A tryptophan in a surface loop is the landmark of this site on the target, a plasmid stabilization system protein. Nearby strands add a mixture of charged and hydrophobic side chains. The binder is a 126-residue nanobody. Every structure here, and every verdict on binding, comes from prediction rather than measurement.

Target sequence: MTWLVNFSAQAEKFLKQQRIPKDIIYRLIQKALMKFRGERININLKKLGGVWEGFYRIRKGKVRIMAEFNFDNASVYIEVIDWRGNAYKS

Starting nanobody: QVQLQESGGGLVQPGGSLRLSCAASGFTFSGSLMYWVRQAPEKGLEWVSTIRAHNGRTYYKDSVKGRFTVSRDNAKNTLYLQMNSLKPEDAAQYYCAKPNYDGLGRGPSNLENNYRGQGTQVTVSS

Here is the predicted structure of the unmutated complex.
Amino acid sequence: MTWLVNFSAQAEKFLKQQRIPKDIIYRLIQKALMKFRGERININLKKLGGVWEGFYRIRKGKVRIMAEFNFDNASVYIEVIDWRGNAYKS
Amino acid sequence: QVQLQESGGGLVQPGGSLRLSCAASGFTFSGSLMYWVRQAPEKGLEWVSTIRAHNGRTYYKDSVKGRFTVSRDNAKNTLYLQMNSLKPEDAAQYYCAKPNYDGLGRGPSNLENNYRGQGTQVTVSS
């Protein structure tokens, strides 16, 4: 089953402005999917609640991704990509 | 600039119903998740309900499930909260909100970094 990855406008803008290739995001999503299938994968993945119920947070270094996985139709929606700190001020 | 204006609050007896509205402007409403929070006197903000933009999915705090329904009308840039079977513990100032996507390290992932309106008061009294 091929997974479709879609990006919010915020996520698209962040990747462009910070010059982060989408391939980095695709690899993190692939790792998350492998972990959901039960594979032993080292990934910083946390289920969120409250305002963000239904979302997972993925972290790599100072980059944080908030995404919703839909297993019924094999799609991932990247709602947010942001920095965890102030290492790169724009 | 982002503007959110809540309305529809009022005084209702326990078991009653109210419909809250939130008029939105200054951003692409159809592309933003939206949510309701509430604040009772001398308490912190409490998340109530969220509705997603891209798939329309809705989520609720456990204590309001089955009684509250969040919805949106993208053509009217309006968010709604239908509140049924109201209880005294539901009395609060209700705010509609959207995430603040601006700022490094303080993006939408910070639950308190949001835009809210002035709020609308819901009072439930016997």

Numbering runs sequentially along each chain, not by an antibody scheme. In the starting model, binder Leu33, Pro99, Pro108 and Leu111 gather around the landmark, target Trp52. Binder Tyr35, Trp47 and Thr50 meet its neighbor Val51, while CDR2 directs His54, Asn55, Arg57 and Tyr59 at target Glu68. Each trial is made from, and compared with, the best design so far, which we call the parent.

## Trial 1: positions 35 and 101

Once binder tyrosine 35 goes to methionine and tyrosine 101 to threonine, the predicted grip is far looser than the parent's. In the parent, Tyr35 rests on target Val51, and Tyr101 hydrogen-bonds to target Glu79 while lying against Val80. Threonine may be too short for that job, but the variant cannot be placed reliably, so neither substitution can be singled out. Both are dropped.

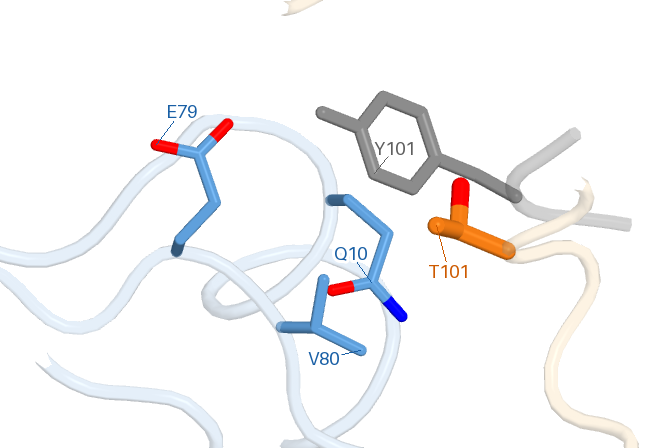
Tyrosine 101 to threonine, with the old side chain gray, the new one orange, and target Gln10, Glu79 and Val80 blue. The close-ups each come from a single predicted structure, whose polar contacts are dashed; the description keeps to bonds found in a majority of the models.

## Trial 2: positions 33 and 52

Checked computationally, binder leucine 33 to phenylalanine with arginine 52 to glycine looks like a severe downgrade. Leu33 sits against target Trp52 and Glu79; Arg52 bonds to the backbone of target Glu53 and leans on Phe55. No trustworthy arrangement emerges for the variant. The ring might crowd the site, or glycine might leave a hole. The parent stays.

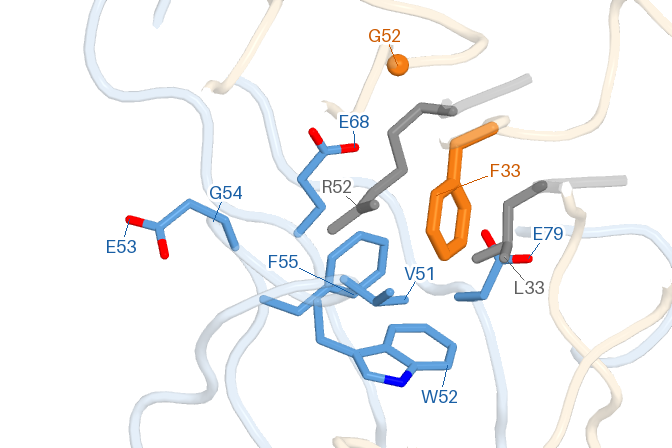
Leucine 33 to phenylalanine and arginine 52 to glycine, beside target Val51 through Phe55, Glu68 and Glu79.

## Trial 3: position 55

After binder asparagine 55 is changed to aspartate, predicted binding remains comparable. A hydrogen bond to target Glu68 gives way to a carboxylate close to that same acid. We would expect a penalty, and the contacts do not explain its absence. Asparagine is retained.

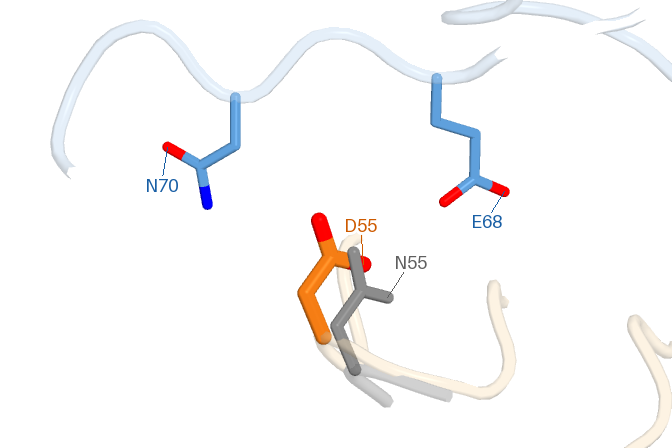
Asparagine 55 to aspartate, near target Glu68 and Asn70.

## Trial 4: position 35

The tyrosine 35 to phenylalanine variant is predicted to bind about as tightly as the parent. Either ring lies on target Val51, suggesting that the hydroxyl is dispensable. Binder Pro108 also picks up target Met66, without evident benefit, and the parent is unchanged.

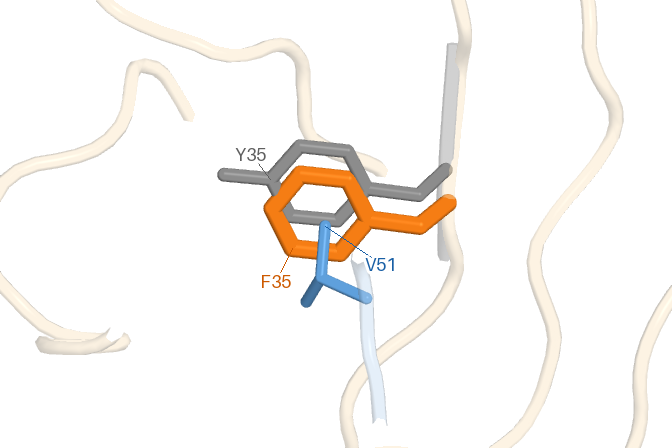
Tyrosine 35 to phenylalanine, next to target Val51.

## Trial 5: position 99

Proline 99 to isoleucine in the binder leaves computed binding much as it is. Both side chains touch target Trp52, and binder Leu104 now reaches that ring too. Either aliphatic residue seems to serve against the indole. Proline stays.

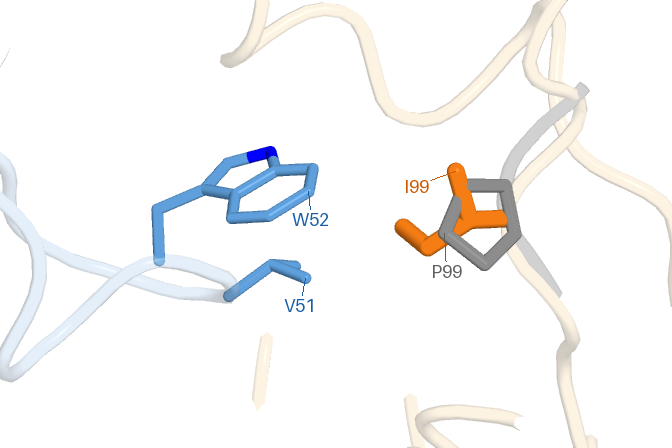
Proline 99 to isoleucine, with target Val51 and Trp52.

## Trial 6: position 52

In the binder mutant arginine 52 to histidine, predicted binding is greatly enhanced. Histidine keeps the bond to the backbone of target Glu53 and the contact with Phe55, then adds packing against Gly54 and a hydrogen bond to Glu68. The compact imidazole probably fits better between loop and strand, where its two nitrogens can serve both.

The binder also shifts, bringing its Thr50 against target Val51 and its Leu104 onto target Trp52, with a bond from the leucine's backbone to target Arg64. This becomes the parent.

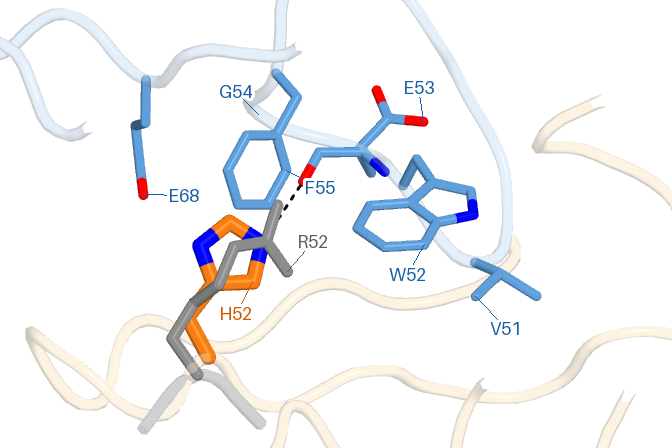
Arginine 52 to histidine, among target Val51 through Phe55 and Glu68.

## Trial 7: positions 35 and 54

With tyrosine 35 changed to isoleucine and histidine 54 to valine, the binder is expected to hold the target much more loosely. Ile35 still touches target Val51, although binder Thr50 loses its packing there. Val54 keeps target Tyr77 but gives up both the hydrogen bond and the packing with Glu68. That is a plausible cost, though we cannot separate it from removing the ring at 35. Neither substitution is kept.

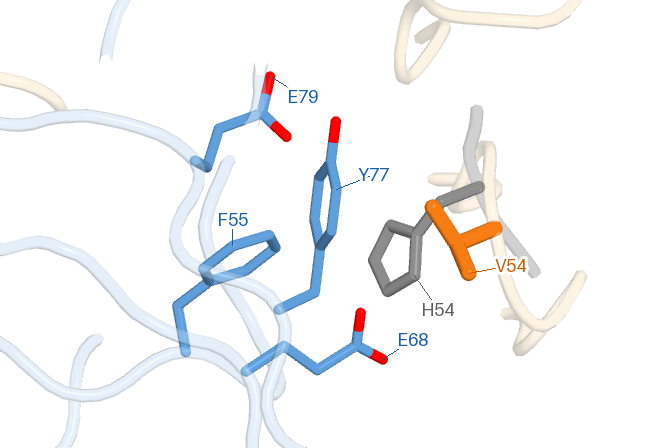
Histidine 54 to valine, with target Phe55, Glu68, Tyr77 and Glu79.

## Trial 8: positions 57 and 106

Modelled together, binder arginine 57 to asparagine and arginine 106 to histidine look like an upgrade. Position 57 trades a salt bridge with target Glu68 for a neutral hydrogen bond, so a countercharge seems unnecessary there. Position 106 has no stable partner before or after. The binder moves, and its Leu104 loses target Trp52, Arg64 and Val80. These contacts do not account for the gain, but both substitutions are carried forward.

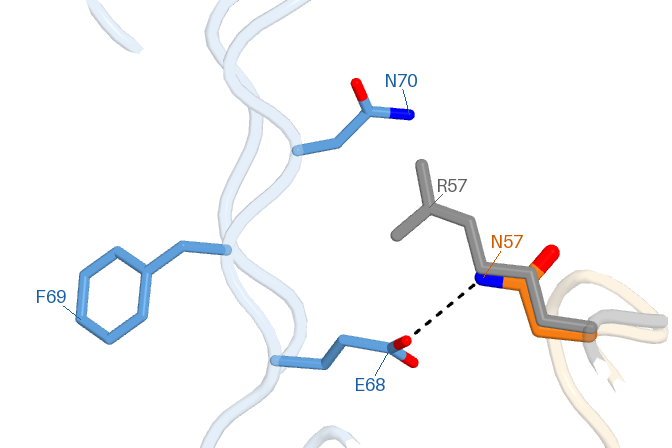
Arginine 57 to asparagine, beside target Glu68, Phe69 and Asn70.

## Trial 9: positions 52 and 59

After binder histidine 52 goes to asparagine and tyrosine 59 to arginine, predicted binding deteriorates sharply. Asn52 still bonds to target Glu68 but lets go of Glu53, Gly54 and Phe55. Arg59 keeps only target Glu53, losing Gly54 and Glu68. As the binder shifts, its Asn57 also releases that acid. The two rings probably help hold CDR2 across loop and strand, and both are retained.

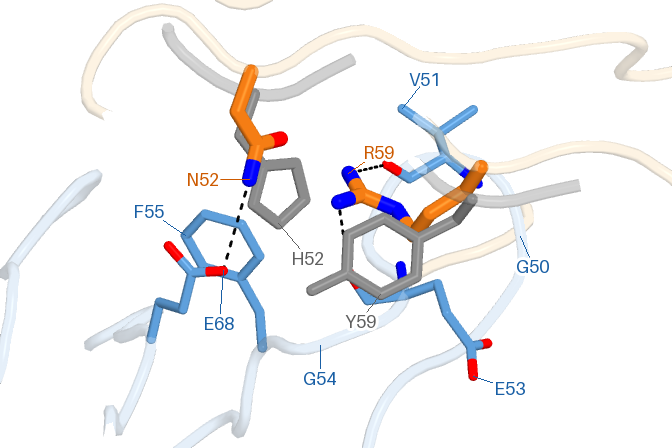
Histidine 52 to asparagine and tyrosine 59 to arginine, with target Glu53, Gly54, Phe55 and Glu68.

## Trial 10: position 59

The tyrosine 59 to lysine variant is computed to bind far less tightly than the parent. Lysine still lies along target Glu53, but the Gly54 contact and the hydrogen bond to Glu68 disappear, and binder His52 comes off Gly54 too. This isolates position 59: even among acidic neighbors, a flat ring with a hydroxyl appears to be worth more than a flexible positive charge. Tyrosine stays.

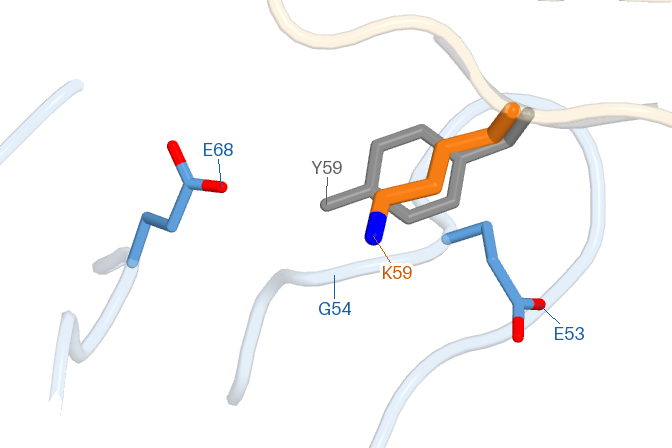
Tyrosine 59 to lysine, near target Glu53, Gly54 and Glu68.

## Trial 11: positions 108 and 109

Proline 108 to valine plus serine 109 to lysine in the binder leaves predicted binding essentially unchanged. In the current parent, neither position engages the target consistently. Val108 reaches target Trp52, Arg64 and Met66, while Lys109 finds no lasting partner. The added packing brings no net gain, and the pair is set aside.

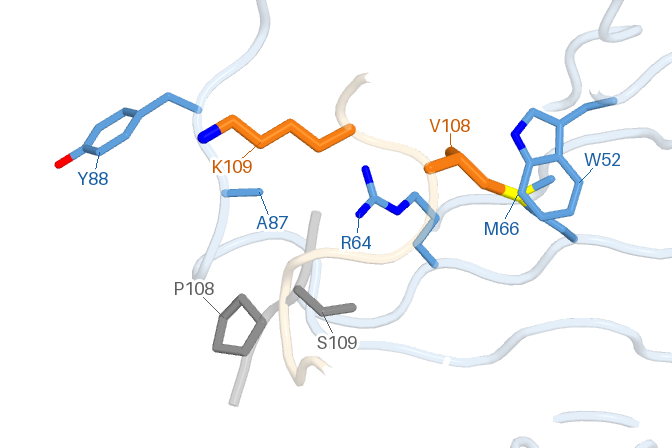
Proline 108 to valine and serine 109 to lysine near target Trp52, Arg64 and Met66, with the old binder laid onto the new pose.

## Trial 12: positions 109 and 110

In the binder mutant combining serine 109 to aspartate and asparagine 110 to glycine, modelled binding is enhanced. Neither old residue holds a steady contact. Now the backbone of Asp109 hydrogen-bonds to target Trp52, and Gly110 grazes Trp52 and Arg64. The binder resettles, with its Leu104 against target Trp52 and Arg64 and its Tyr101 against target Gln10.

Glycine may let CDR3 bend more comfortably, and aspartate may suit the nearby arginine, but their contributions are not separated. Both enter the parent.

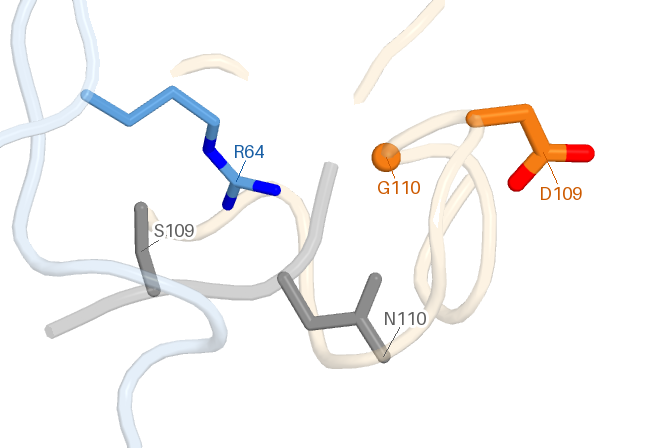
Serine 109 to aspartate and asparagine 110 to glycine near target Arg64, with the old binder laid onto the new pose.

## Trial 13: positions 104 and 107

Once leucine 104 goes to glutamine and glycine 107 to leucine, the binder's predicted hold is much looser. Leu104 nestles among target Trp52, Arg64, Met66, Val80 and Asp82, whereas glutamine only brushes Asp82 and Tyr88. Leu107 presses on target Arg64, which glycine merely skims, but the binder moves and its Asp109 loses the Trp52 bond. Losing a hydrophobic anchor is a likely cause, though bulk at 107 could contribute. The parent stands.

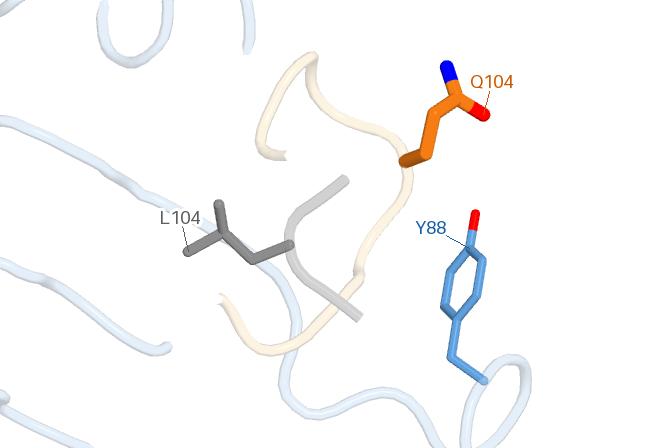
Leucine 104 to glutamine near target Tyr88, with the old binder laid onto the new pose.

## Trial 14: positions 59 and 110

In silico, binder tyrosine 59 to aspartate with glycine 110 to isoleucine looks like a major downgrade. The variant has no dependable placement, so we can only reason from the parent. Aspartate would replace the ring on target Glu53 and Gly54 with a negative charge near Glu68, and isoleucine might strain CDR3 where it skirts target Trp52 and Arg64. Both are discarded.

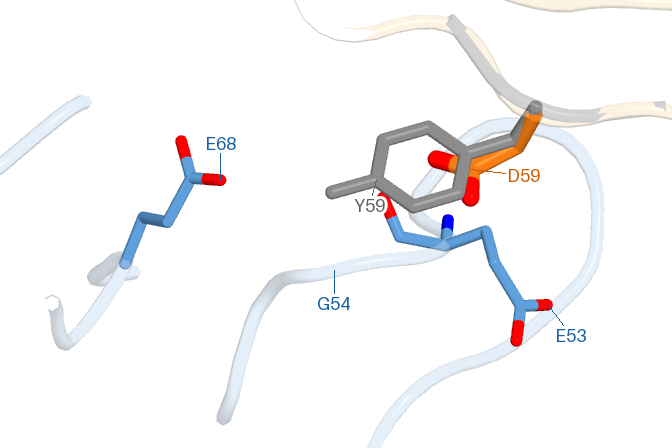
Tyrosine 59 to aspartate beside target Glu53, Gly54 and Glu68, with the variant laid onto the parent's pose.

## Trial 15: positions 35 and 110

Following binder tyrosine 35 to methionine and glycine 110 to glutamate, computed binding falls steeply. Methionine preserves the contact with target Val51, while Glu110 loses glycine's light touch on Trp52 and Arg64. Packing also lapses between binder Thr50, Tyr101 and Leu104 and target Val51, Gln10 and Met66, respectively. Either substitution could cause this scattered loosening, and neither is kept.

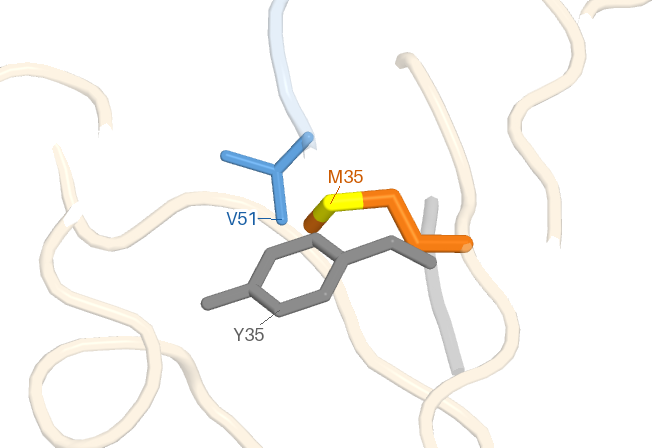
Tyrosine 35 to methionine, next to target Val51.

## Trial 16: positions 52 and 106

The variant with binder histidine 52 to arginine and histidine 106 to glycine is predicted to bind far less tightly. Arginine keeps target Glu53 and Phe55 but loses Gly54 and Glu68. In this parent, His106 bonds to the backbone of target Gly85 and lies against Gly85 and Ala87; glycine scarcely reaches that loop. Trial 6 points to position 52 as a likely contributor, though both losses may matter. The histidines stay.

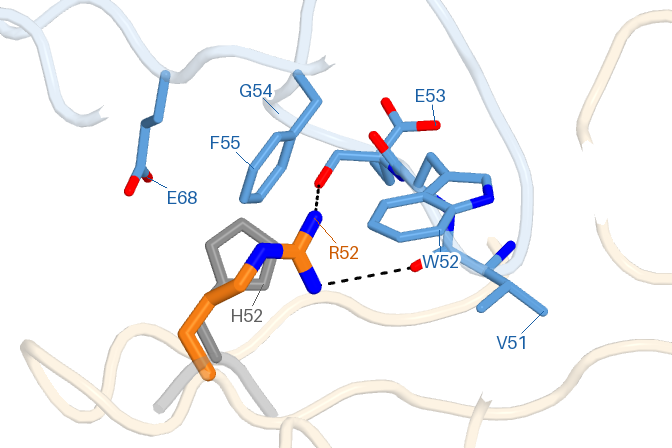
Histidine 52 to arginine, with target Val51 through Phe55 and Glu68.

## Trial 17: another pairing at 52 and 106

Histidine 52 to arginine with histidine 106 to arginine in the binder greatly weakens predicted binding. Arg52 adds a bond to the backbone of target Trp52, yet again misses Gly54 and Glu68. Arg106 gives up target Gly85 and Ala87 and settles on nothing else. The extra bond apparently cannot make up for these losses, so the parent is retained.

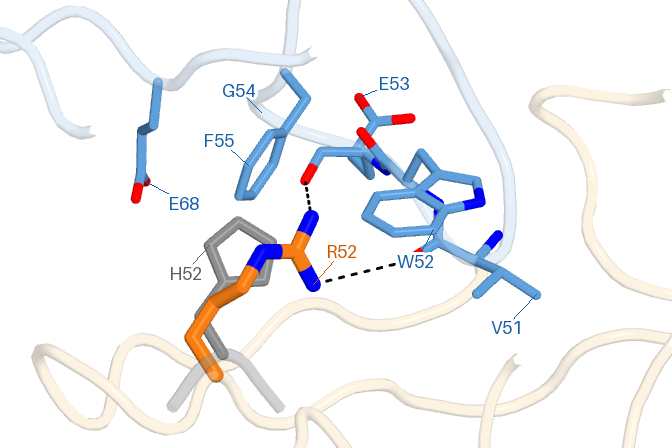
Histidine 52 to arginine in this pairing, beside target Val51 through Phe55 and Glu68.

## Trial 18: positions 50 and 52

In the binder mutant with threonine 50 to leucine and histidine 52 to tyrosine, expected binding is severely diminished. Thr50 touches target Val51 and bonds to its backbone, which a leucine side chain cannot do. Tyrosine may be too large for histidine's place between target Phe55 and Glu68. No convincing complex is available to check either idea, and both substitutions are dropped.

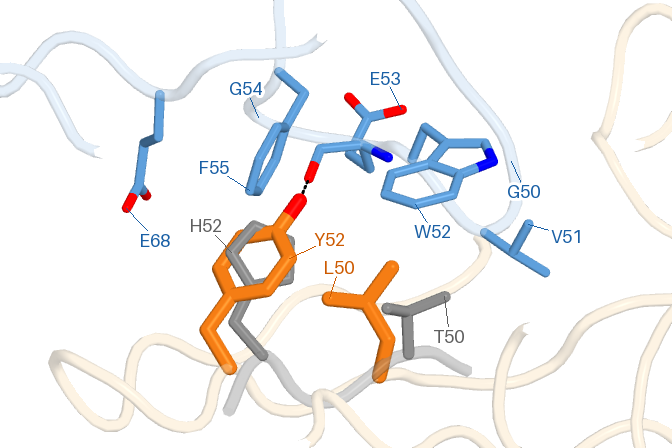
Threonine 50 to leucine and histidine 52 to tyrosine, with target Gly50 through Phe55 and Glu68.

## The resulting design

The best design is the one from trial 12, predicted to bind far better than the start and with a confidently modelled interface. It carries arginine 52 to histidine, arginine 57 to asparagine, arginine 106 to histidine, serine 109 to aspartate and asparagine 110 to glycine.

Final sequence: QVQLQESGGGLVQPGGSLRLSCAASGFTFSGSLMYWVRQAPEKGLEWVSTIHAHNGNTYYKDSVKGRFTVSRDNAKNTLYLQMNSLKPEDAAQYYCAKPNYDGLGHGPDGLENNYRGQGTQVTVSS

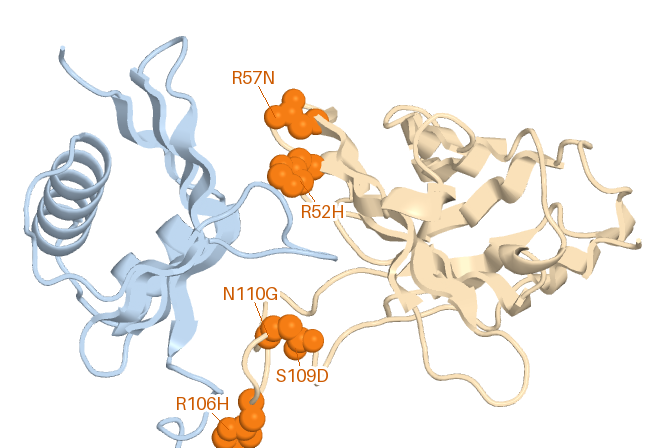
The whole final complex, with the target pale blue, the binder pale orange, and side chains that differ from the start as orange spheres.

## What this target wants

Around target Glu68 and the Glu53 to Phe55 stretch, the predictions favor rings that both pack and hydrogen-bond. Binder His52 and Tyr59 are the clearest cases, each supported by a single substitution. Binder His54, Asn55 and Asn57 complete the polar network, although position 55 tolerates aspartate.

Around target Val51 and Trp52, the favored design supplies hydrophobic cover from binder Leu33, Trp47, Leu104 and Leu111, with tyrosine or phenylalanine at 35 and proline or isoleucine at 99. Binder Thr50 and the Asp109 backbone add hydrogen bonds, with a flexible Gly110 alongside. Farther out, binder Tyr101 engages target Glu79 and Val80, and binder His106 meets target Gly85. Support for most of these positions comes from paired substitutions and is less certain.

The predictions argue against long, positively charged side chains at binder positions 52 and 59, however inviting the nearby acids look. More tentatively, they disfavor a polar residue at 104, a short one at 101, a nonaromatic one at 35, and added bulk at 50 or 110.